How does an antibody grip a surface that mixes acidic side chains, exposed backbone and nonpolar patches? That is the problem posed by this largely loop-built site on VacJ from Phycisphaerae bacterium, where polar groups that give up water need new partners and nonpolar ones need a close fit. All structures and binding effects here are computed predictions, not experimental findings.

Target sequence: MQSINRTGVIVRPKQLFVDWLNSLPDDDTNYTLERISTDNLTFLIPEYVSPDGAVDYIRKKHSLIFEWVLWGWITAEEYWPKKRNWKMFNDWFDLEVNSEVFDLVDGDIEKEDL

Starting antibody variable domains: VH: EVQLQESGPSLVKPSQTLSLTCSVTGDSITSNSWSWIRKFPGNKLEYMGYIAIEGGADYHPSLKSRISITRDTSKNQYYLQLNSVTTEDTATYYCARFRLDYWGQGTSVTVSS VL: DIVLTQSPATLSVTPGDSVSLSCRASQSVGFKLHWYQQKSHESPRLLIKYVSILDSGIPSRFSGSGSGTDFTLSINSVETEDFGMYFCQQRNNGWWTFGGGTKLEIK

This is the structural model for those sequences.
Amino acid sequence: MQSINRTGVIVRPKQLFVDWLNSLPDDDTNYTLERISTDNLTFLIPEYVSPDGAVDYIRKKHSLIFEWVLWGWITAEEYWPKKRNWKMFNDWFDLEVNSEVFDLVDGDIEKEDL
Amino acid sequence: EVQLQESGPSLVKPSQTLSLTCSVTGDSITSNSWSWIRKFPGNKLEYMGYIAIEGGADYHPSLKSRISITRDTSKNQYYLQLNSVTTEDTATYYCARFRLDYWGQGTSVTVSS
Amino acid sequence: DIVLTQSPATLSVTPGDSVSLSCRASQSVGFKLHWYQQKSHESPRLLIKYVSILDSGIPSRFSGSGSGTDFTLSINSVETEDFGMYFCQQRNNGWWTFGGGTKLEIK
């Protein structure tokens, strides 16, 4: 088992995100927070001493994160909220910041371009 | 093997700026985060702040108004700047890798008129 | 900030004695508690990480134990090279802090 020099961040939906999902046309699914709060996106960010440092990094990247979450649900960008600012990000998502990340797998972590 | 070495003045006058350099060998400074720590007379250690792997810095709240940590990736060096020093800033200053597993030898700084 | 209180402040022993150094946290730090040794005229050296894991090259006479708020560094049969300062350090979600240190000195 090895430690890696990253902070783990889980992006969890809040009720406003669910409300937006349910506002989309042509989808009769009744999404609930419980139903969509599984298999949340996890991001690796640089290590930080305090959560404030991690949050500051995420704030600088929040547009990218926001778009990636939205794209995972609907690729037609015309349905996305237009502002996608930091206030809306915090209204729509909770961040779980985990300072220690351990790798139980032998061998190197590989990265692929997206 | 990672090695760190502090350099800078050993004497600084009150109200001036303390500037220190940490030279890193055996690791790229862009592959990790890097810390500054100081030890006061009486053996009290204070974690001052760090520069993160992406180049952003974060600082102890009591120092935030007068501290700056920066780096020069082409020289594999990072820097401490502490403004408006007083005699209470007299300490031994250490650079260290983020998780404090490798330390420099330390540099003694006296703030005196 | 999490306060780490180390005791005793000074511990005077004869080589061959076994000793325990205490570190108590003002709130739980889980397993994110580390120990450093600093000998005279040297920089701090990481001894023990995550409460009980010896860093590479640290002699097995050193051991760590504890959890939550109460932690102990033990040295089984102190050697002359062990005299110096010992600091605990926490890496919880708050700003990182060190204990005030315990001086291990020859009696």

Numbering is sequential along each chain, and antibody residues are marked heavy or light. Each mutant is made from the best design so far and replaces it only by ranking better.

What does the charge reversal heavy p.Glu54Lys do? The glutamate hydrogen-bonds to target Tyr48 and rests against Tyr57.

Prediction: The mutant ranks worse and cannot be placed reliably on the target. Lysine cannot accept a hydrogen bond, and nearby target lysines may repel it.

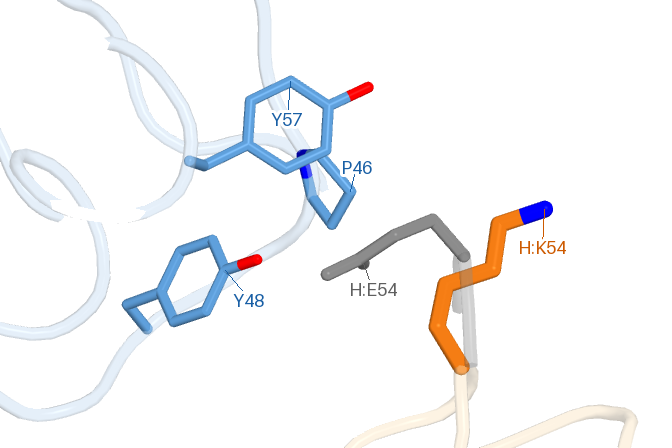
Heavy p.Glu54Lys near target Pro46, Tyr48 and Tyr57, with the old side chain gray, the new one orange and target residues blue. Throughout, dashed lines are the polar contacts of just the one model drawn; the description keeps to bonds found in a majority of the models.

Is there room for heavy p.Phe98Trp? The phenylalanine lies against target Glu47, Tyr48 and Val49.

Prediction: Computed binding goes down, and no dependable binding mode emerges. The larger ring may crowd this stretch of loop.

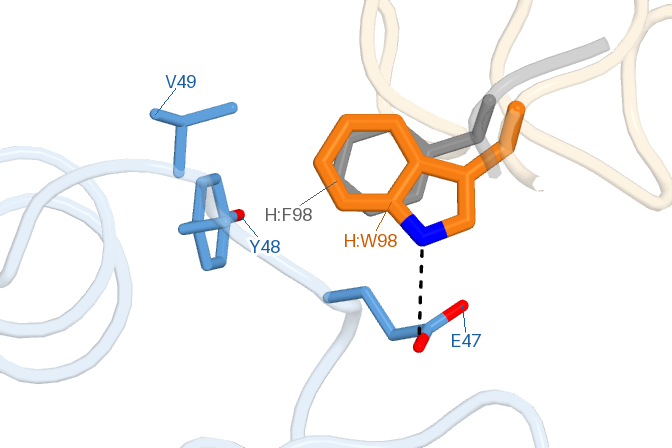
Heavy p.Phe98Trp with target Glu47, Tyr48 and Val49.

How do the nonpolar side chains of light p.Asn92Met/p.Asn93Val fare? Light Asn92 grazes target Val49, and light Asn93 contacts target Pro51.

Prediction: The pair is expected to hurt. The pose becomes uncertain, leaving no contacts to explain which substitution matters.

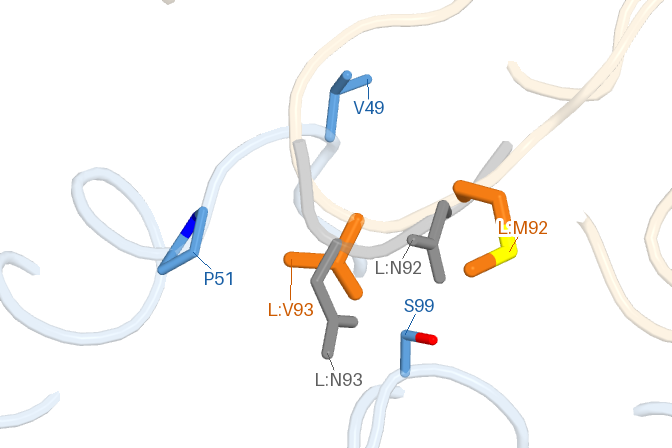
Light p.Asn92Met/p.Asn93Val near target Val49, Pro51 and Ser99.

What about heavy p.Ala52Tyr/p.Ile53Leu? The alanine only brushes target Tyr48, while the isoleucine sits against target Pro46.

Prediction: The rank is about the same, so the starting design stays. The new tyrosine meets target Pro46 and Tyr57, and leucine keeps the Pro46 contact. Heavy Glu54 trades its hydrogen bond to target Tyr48 for one to Tyr57 and a salt bridge with Lys61, so gains and losses may cancel.

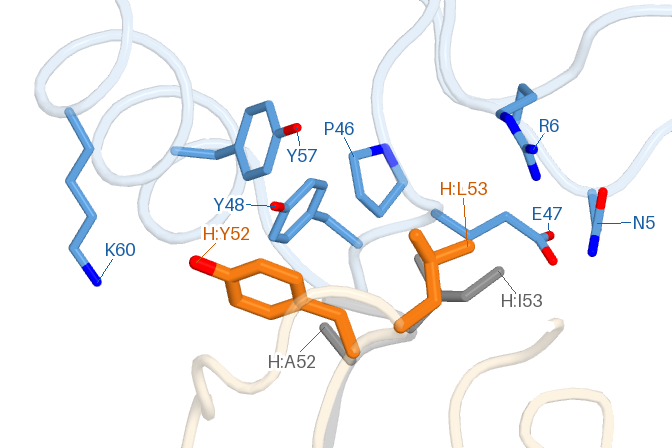
Heavy p.Ala52Tyr/p.Ile53Leu near target Pro46, Glu47, Tyr48 and Tyr57.

Does the added charge of light p.Asn92Glu matter? The asparagine has only marginal contact with target Val49.

Prediction: Computed binding is essentially unchanged. Glutamate makes no lasting target contact, which probably explains the tolerance, although heavy Asp58 picks up a hydrogen bond to target Ser50.

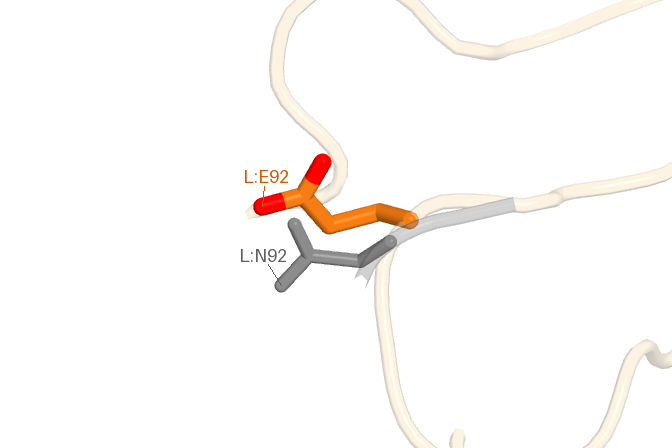
Light p.Asn92Glu, with no target residue close enough to be drawn.

Can one positive residue replace another in heavy p.Arg99Lys? The arginine hydrogen-bonds to target Ser3 and the Ile4 backbone, and forms salt bridges with Glu47 and Glu100.

Prediction: The modelled interface deteriorates, with no trustworthy pose. Charge alone seems insufficient: arginine's flat guanidinium group can reach several partners in a way that lysine's amine cannot.

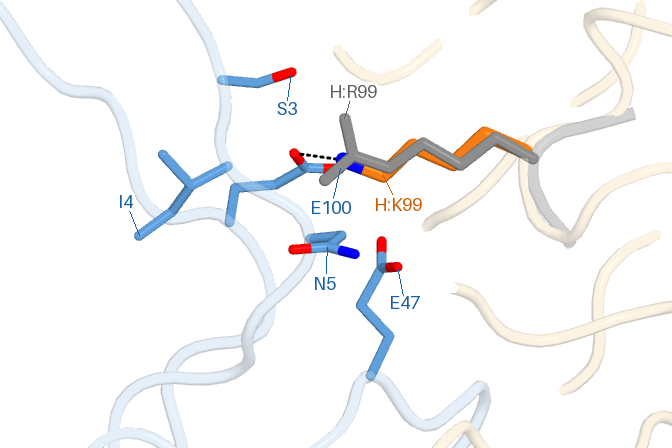
Heavy p.Arg99Lys with target Ser3, Ile4, Glu47 and Glu100.

What follows from heavy p.Ser33Glu/p.Glu54Asn/p.Arg99Ser with light p.Tyr50Trp? Heavy Ser33 skims target Glu47, and heavy Glu54 and Arg99 hold the contacts just described. Light Tyr50 hydrogen-bonds to target Glu100 and lies against it and Phe102.

Prediction: This mutant ranks worse, and its placement is unresolved. Removing the arginine while adding an acid near target Glu47 is a plausible cause, though neither is isolated here.

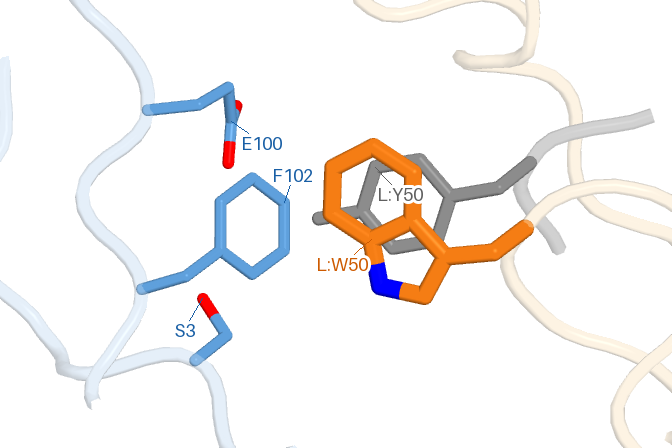
Light p.Tyr50Trp with target Ser3, Glu100 and Phe102.

How does heavy p.Asn32Leu combine with light p.Lys32Ser/p.Asn92Tyr/p.Trp96Asn? Heavy Asn32 just reaches target Asn5, and light Lys32 hydrogen-bonds to target Ser99. Light Asn92 grazes target Val49, which light Trp96 presses against.

Prediction: Computed binding falls, and no clear pose remains. Losing the tryptophan's cover over target Val49 may contribute.

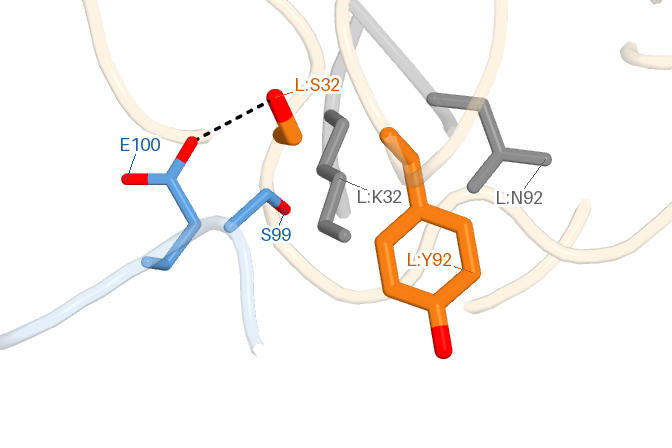
Light p.Lys32Ser/p.Asn92Tyr near target Ser99 and Glu100.

What happens with heavy p.Ser31Asn/p.Asn32Ile/p.Glu54Ser/p.Phe98Pro? The heavy Ser31 backbone hydrogen-bonds to target Asn5, which heavy Asn32 brushes. Heavy Glu54 meets target Tyr48 and Tyr57, and heavy Phe98 spans target Glu47 to Val49.

Prediction: The set is expected to hurt, and the antibody finds no convincing position. Proline removes an aromatic surface and could distort its loop, but the other substitutions may share the cost.

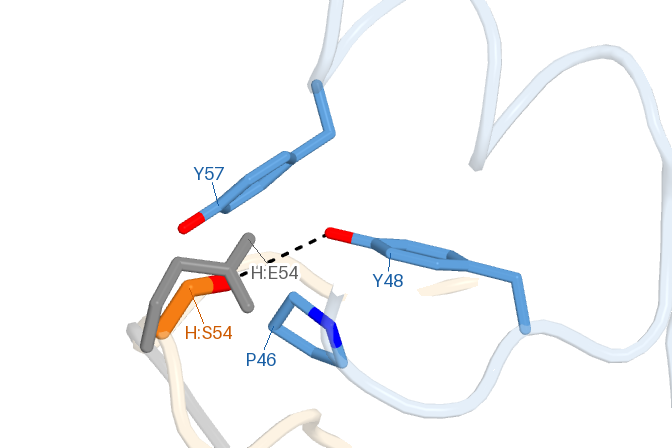
Heavy p.Glu54Ser with target Pro46, Tyr48 and Tyr57.

Can smaller residues serve in light p.Tyr50Asn/p.Trp96Leu? The tyrosine engages target Glu100 and Phe102, and the tryptophan target Val49.

Prediction: The mutant ranks worse, without a reliable pose. The replacements probably cannot match the combined reach and surface of the rings.

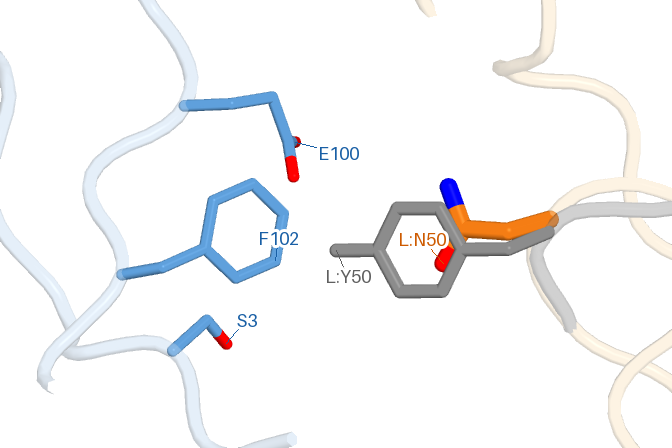
Light p.Tyr50Asn with target Ser3, Glu100 and Phe102.

Where does heavy p.Tyr50Gln with light p.Phe31Asn/p.Tyr50Val/p.Gly94Lys lead? Heavy Tyr50 lies on target Tyr48 and Val49 and hydrogen-bonds to the Val49 backbone. Light Phe31 has no stable contact, light Tyr50 meets target Glu100 and Phe102, and light Gly94 skims target Val49.

Prediction: The modelled interface deteriorates and its geometry is uncertain. Light Tyr50 has again been replaced, but only alongside other changes, so its share is unknown.

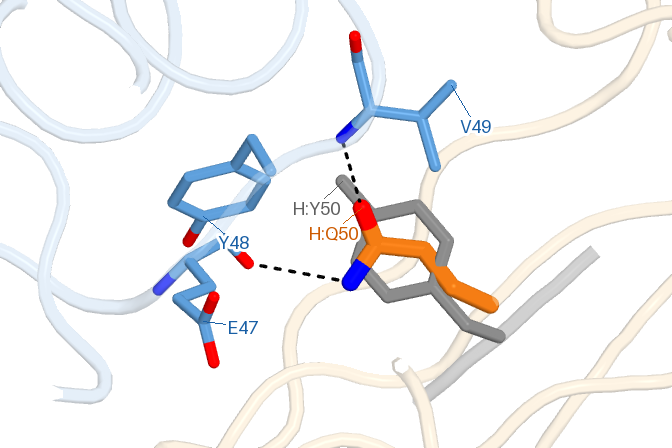
Heavy p.Tyr50Gln with target Glu47, Tyr48 and Val49.

What if heavy p.Tyr50Gly alone removes that side chain from target Tyr48 and Val49?

Prediction: The rank hardly moves, and the starting design remains the best so far. Glycine makes no lasting contact, but heavy Asp58 now hydrogen-bonds to the backbone of target Val49 and Ser50 and to the Ser50 side chain. This apparently compensates, showing that a well-connected residue can still be replaceable.

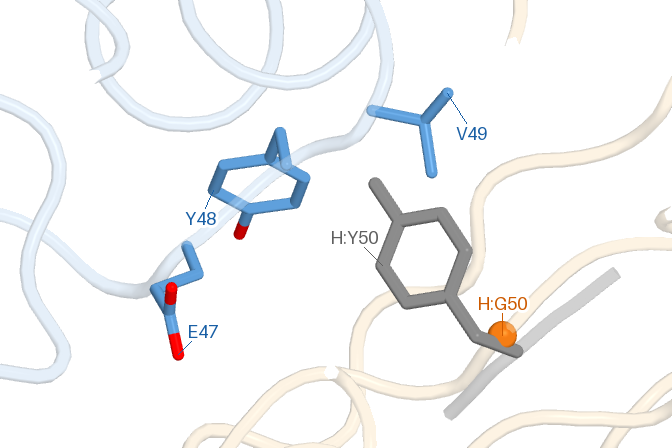
Heavy p.Tyr50Gly with target Glu47, Tyr48 and Val49.

What does heavy p.Gly56Ile do at a position with no persistent target contact?

Prediction: It is expected neither to help nor to hurt. Isoleucine only grazes target Lys60, probably burying too little surface to matter.

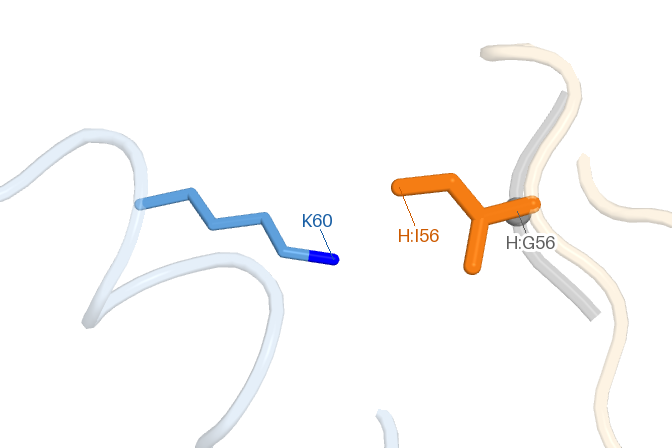
Heavy p.Gly56Ile near target Lys60.

How does heavy p.Tyr50Thr fare with light p.Phe31Ile/p.Tyr50Gln/p.Asn93Gln? The heavy tyrosine contacts target Tyr48 and Val49, and the light one target Glu100 and Phe102. Light Asn93 touches target Pro51, while light Phe31 has no steady partner.

Prediction: Computed binding drops, with no well-defined pose. Since heavy Tyr50 can be spared, suspicion leans toward the light chain, without settling the matter.

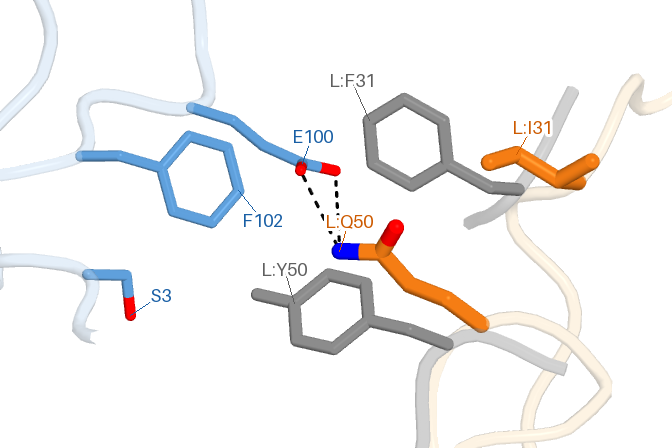
Light p.Phe31Ile/p.Tyr50Gln near target Ser3, Glu100 and Phe102.

What comes of heavy p.Asn32Gln/p.Glu54Asp/p.Asp58Ser with light p.Phe31Ile? Heavy Asn32 brushes target Asn5, heavy Glu54 engages target Tyr48 and Tyr57, and heavy Asp58 skims target Ser50 and Gly53. Light Phe31 lacks a regular contact.

Prediction: The mutant ranks worse and cannot be positioned with confidence. Aspartate keeps the charge at heavy position 54 but may be too short, one of several possible causes.

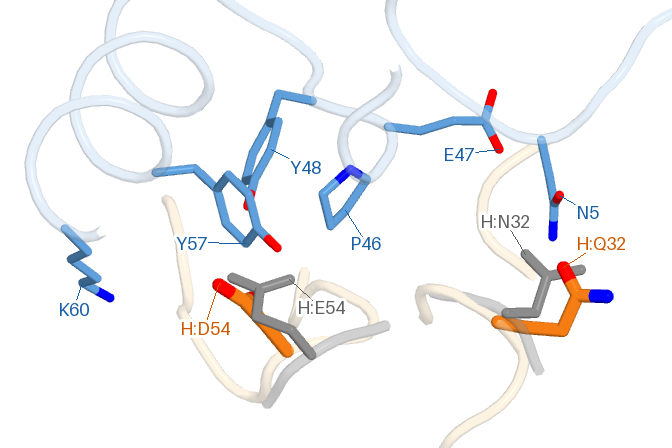
Heavy p.Asn32Gln/p.Glu54Asp near target Asn5, Tyr48 and Tyr57.

What about heavy p.Tyr50Leu with light p.Lys32Arg/p.Asn92Glu/p.Asn93Leu? The tyrosine lies on target Tyr48 and Val49, and the lysine hydrogen-bonds to target Ser99. Light Asn92 grazes target Val49, and light Asn93 touches target Pro51.

Prediction: The modelled interface improves, and this becomes the best design so far. Light Leu93 nestles against target Ser50, Pro51, Val97 and Ser99. Light Arg32 keeps the Ser99 bond and leans on target Glu100, while light Glu92 stays marginal. Heavy Leu50 still contacts target Tyr48 and Val49, and heavy Asp58 gains contact with Tyr48 and hydrogen bonds to the Val49 and Ser50 backbone. Broader nonpolar contact and room for the aspartate may both contribute, but no single substitution can take the credit.

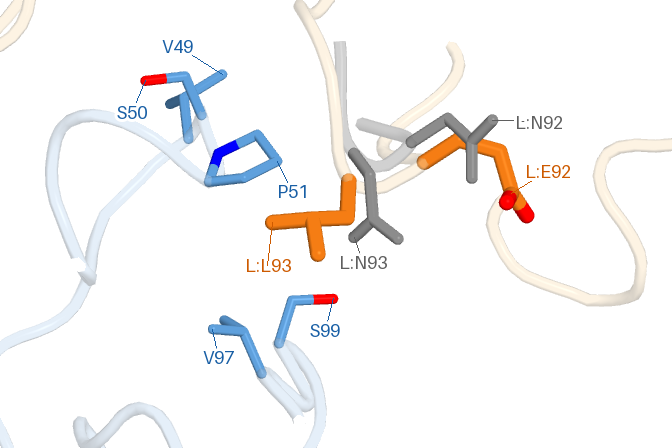
Light p.Asn92Glu/p.Asn93Leu near target Val49, Ser50, Pro51, Val97 and Ser99.

On this new background, what does heavy p.Ser33Gly with light p.Gly30Asp do? The serine just reaches target Glu47, and the glycine has no stable target contact.

Prediction: Computed binding goes up, and both are carried forward. Neither new residue holds a steady contact, while heavy Leu50 loses target Tyr48 and light Arg32 loses its bond to target Ser99. The contacts do not explain the gain.

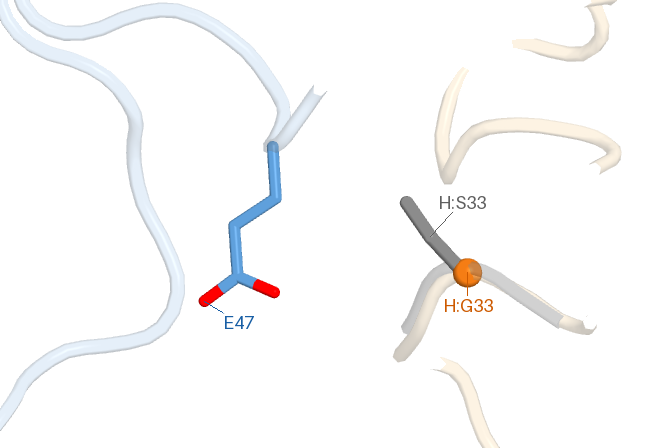
Heavy p.Ser33Gly near target Glu47.

How does a polar side chain fare in heavy p.Ala52Asn? The alanine now rests against target Tyr48.

Prediction: The substitution is expected to help and is kept. Asparagine contacts target Pro46 and Glu47 and hydrogen-bonds to the Glu47 backbone and to Tyr48. The backbones of heavy Gly33 and Ile53 also bond to target Glu47. This network seems to outweigh the loss of heavy Glu54's bond to target Tyr48 and of heavy Phe98's contacts with Tyr48 and Val49.

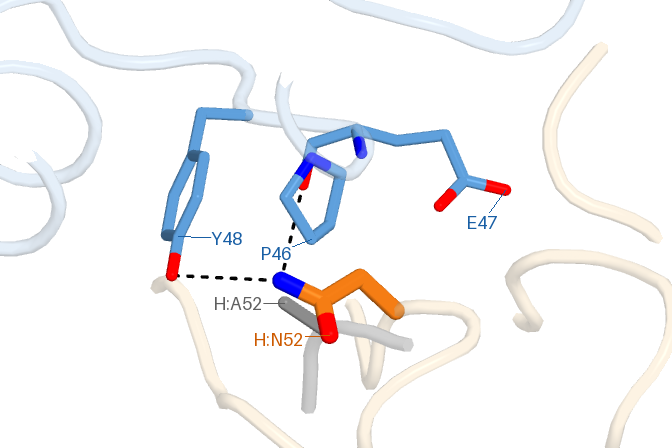
Heavy p.Ala52Asn with target Pro46, Glu47 and Tyr48.

The overall best design carries heavy p.Ser33Gly/p.Tyr50Leu/p.Ala52Asn and light p.Gly30Asp/p.Lys32Arg/p.Asn92Glu/p.Asn93Leu. It ranks far better than the start, and its predicted interface is moderately confident.

Final sequence: VH: EVQLQESGPSLVKPSQTLSLTCSVTGDSITSNGWSWIRKFPGNKLEYMGLINIEGGADYHPSLKSRISITRDTSKNQYYLQLNSVTTEDTATYYCARFRLDYWGQGTSVTVSS VL: DIVLTQSPATLSVTPGDSVSLSCRASQSVDFRLHWYQQKSHESPRLLIKYVSILDSGIPSRFSGSGSGTDFTLSINSVETEDFGMYFCQQRELGWWTFGGGTKLEIK

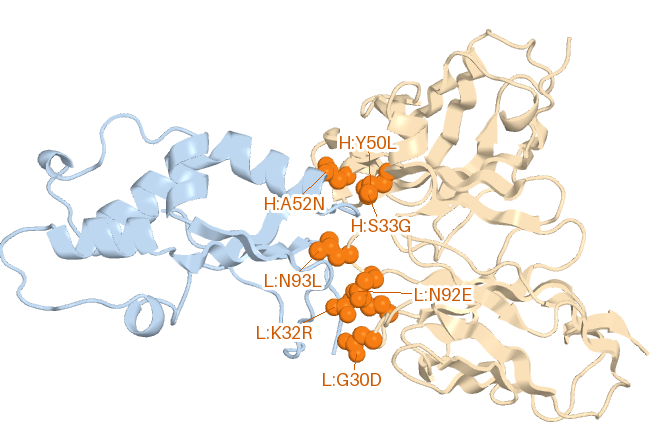
The whole final complex, with the target pale blue, the antibody pale orange and side chains that differ from the start as orange spheres.

The predictions favor a binder that pairs polar groups with the target loop from Pro46 to Pro51 while covering its nonpolar parts. A compact amide at heavy 52 and backbone groups at heavy 33 and 53 suit target Glu47, and an aspartate at heavy 58 suits the backbone of target Val49 and Ser50. Target Val49 is covered by heavy Tyr47 and Leu50 and light Trp95 and Trp96. Leucine at light 93, tested only in combination, fits against target Pro51 and Val97.

Around that loop, the models favor arginine at heavy 99 for target Ser3, Ile4 and Glu100, glutamate at heavy 54 beside target Tyr57, and phenylalanine at heavy 98 against target Glu47. They argue against lysine at heavy 54 or 99 and tryptophan at heavy 98. Less directly, they discourage replacing light Tyr50, which meets target Glu100 and Phe102, or shrinking light Trp96.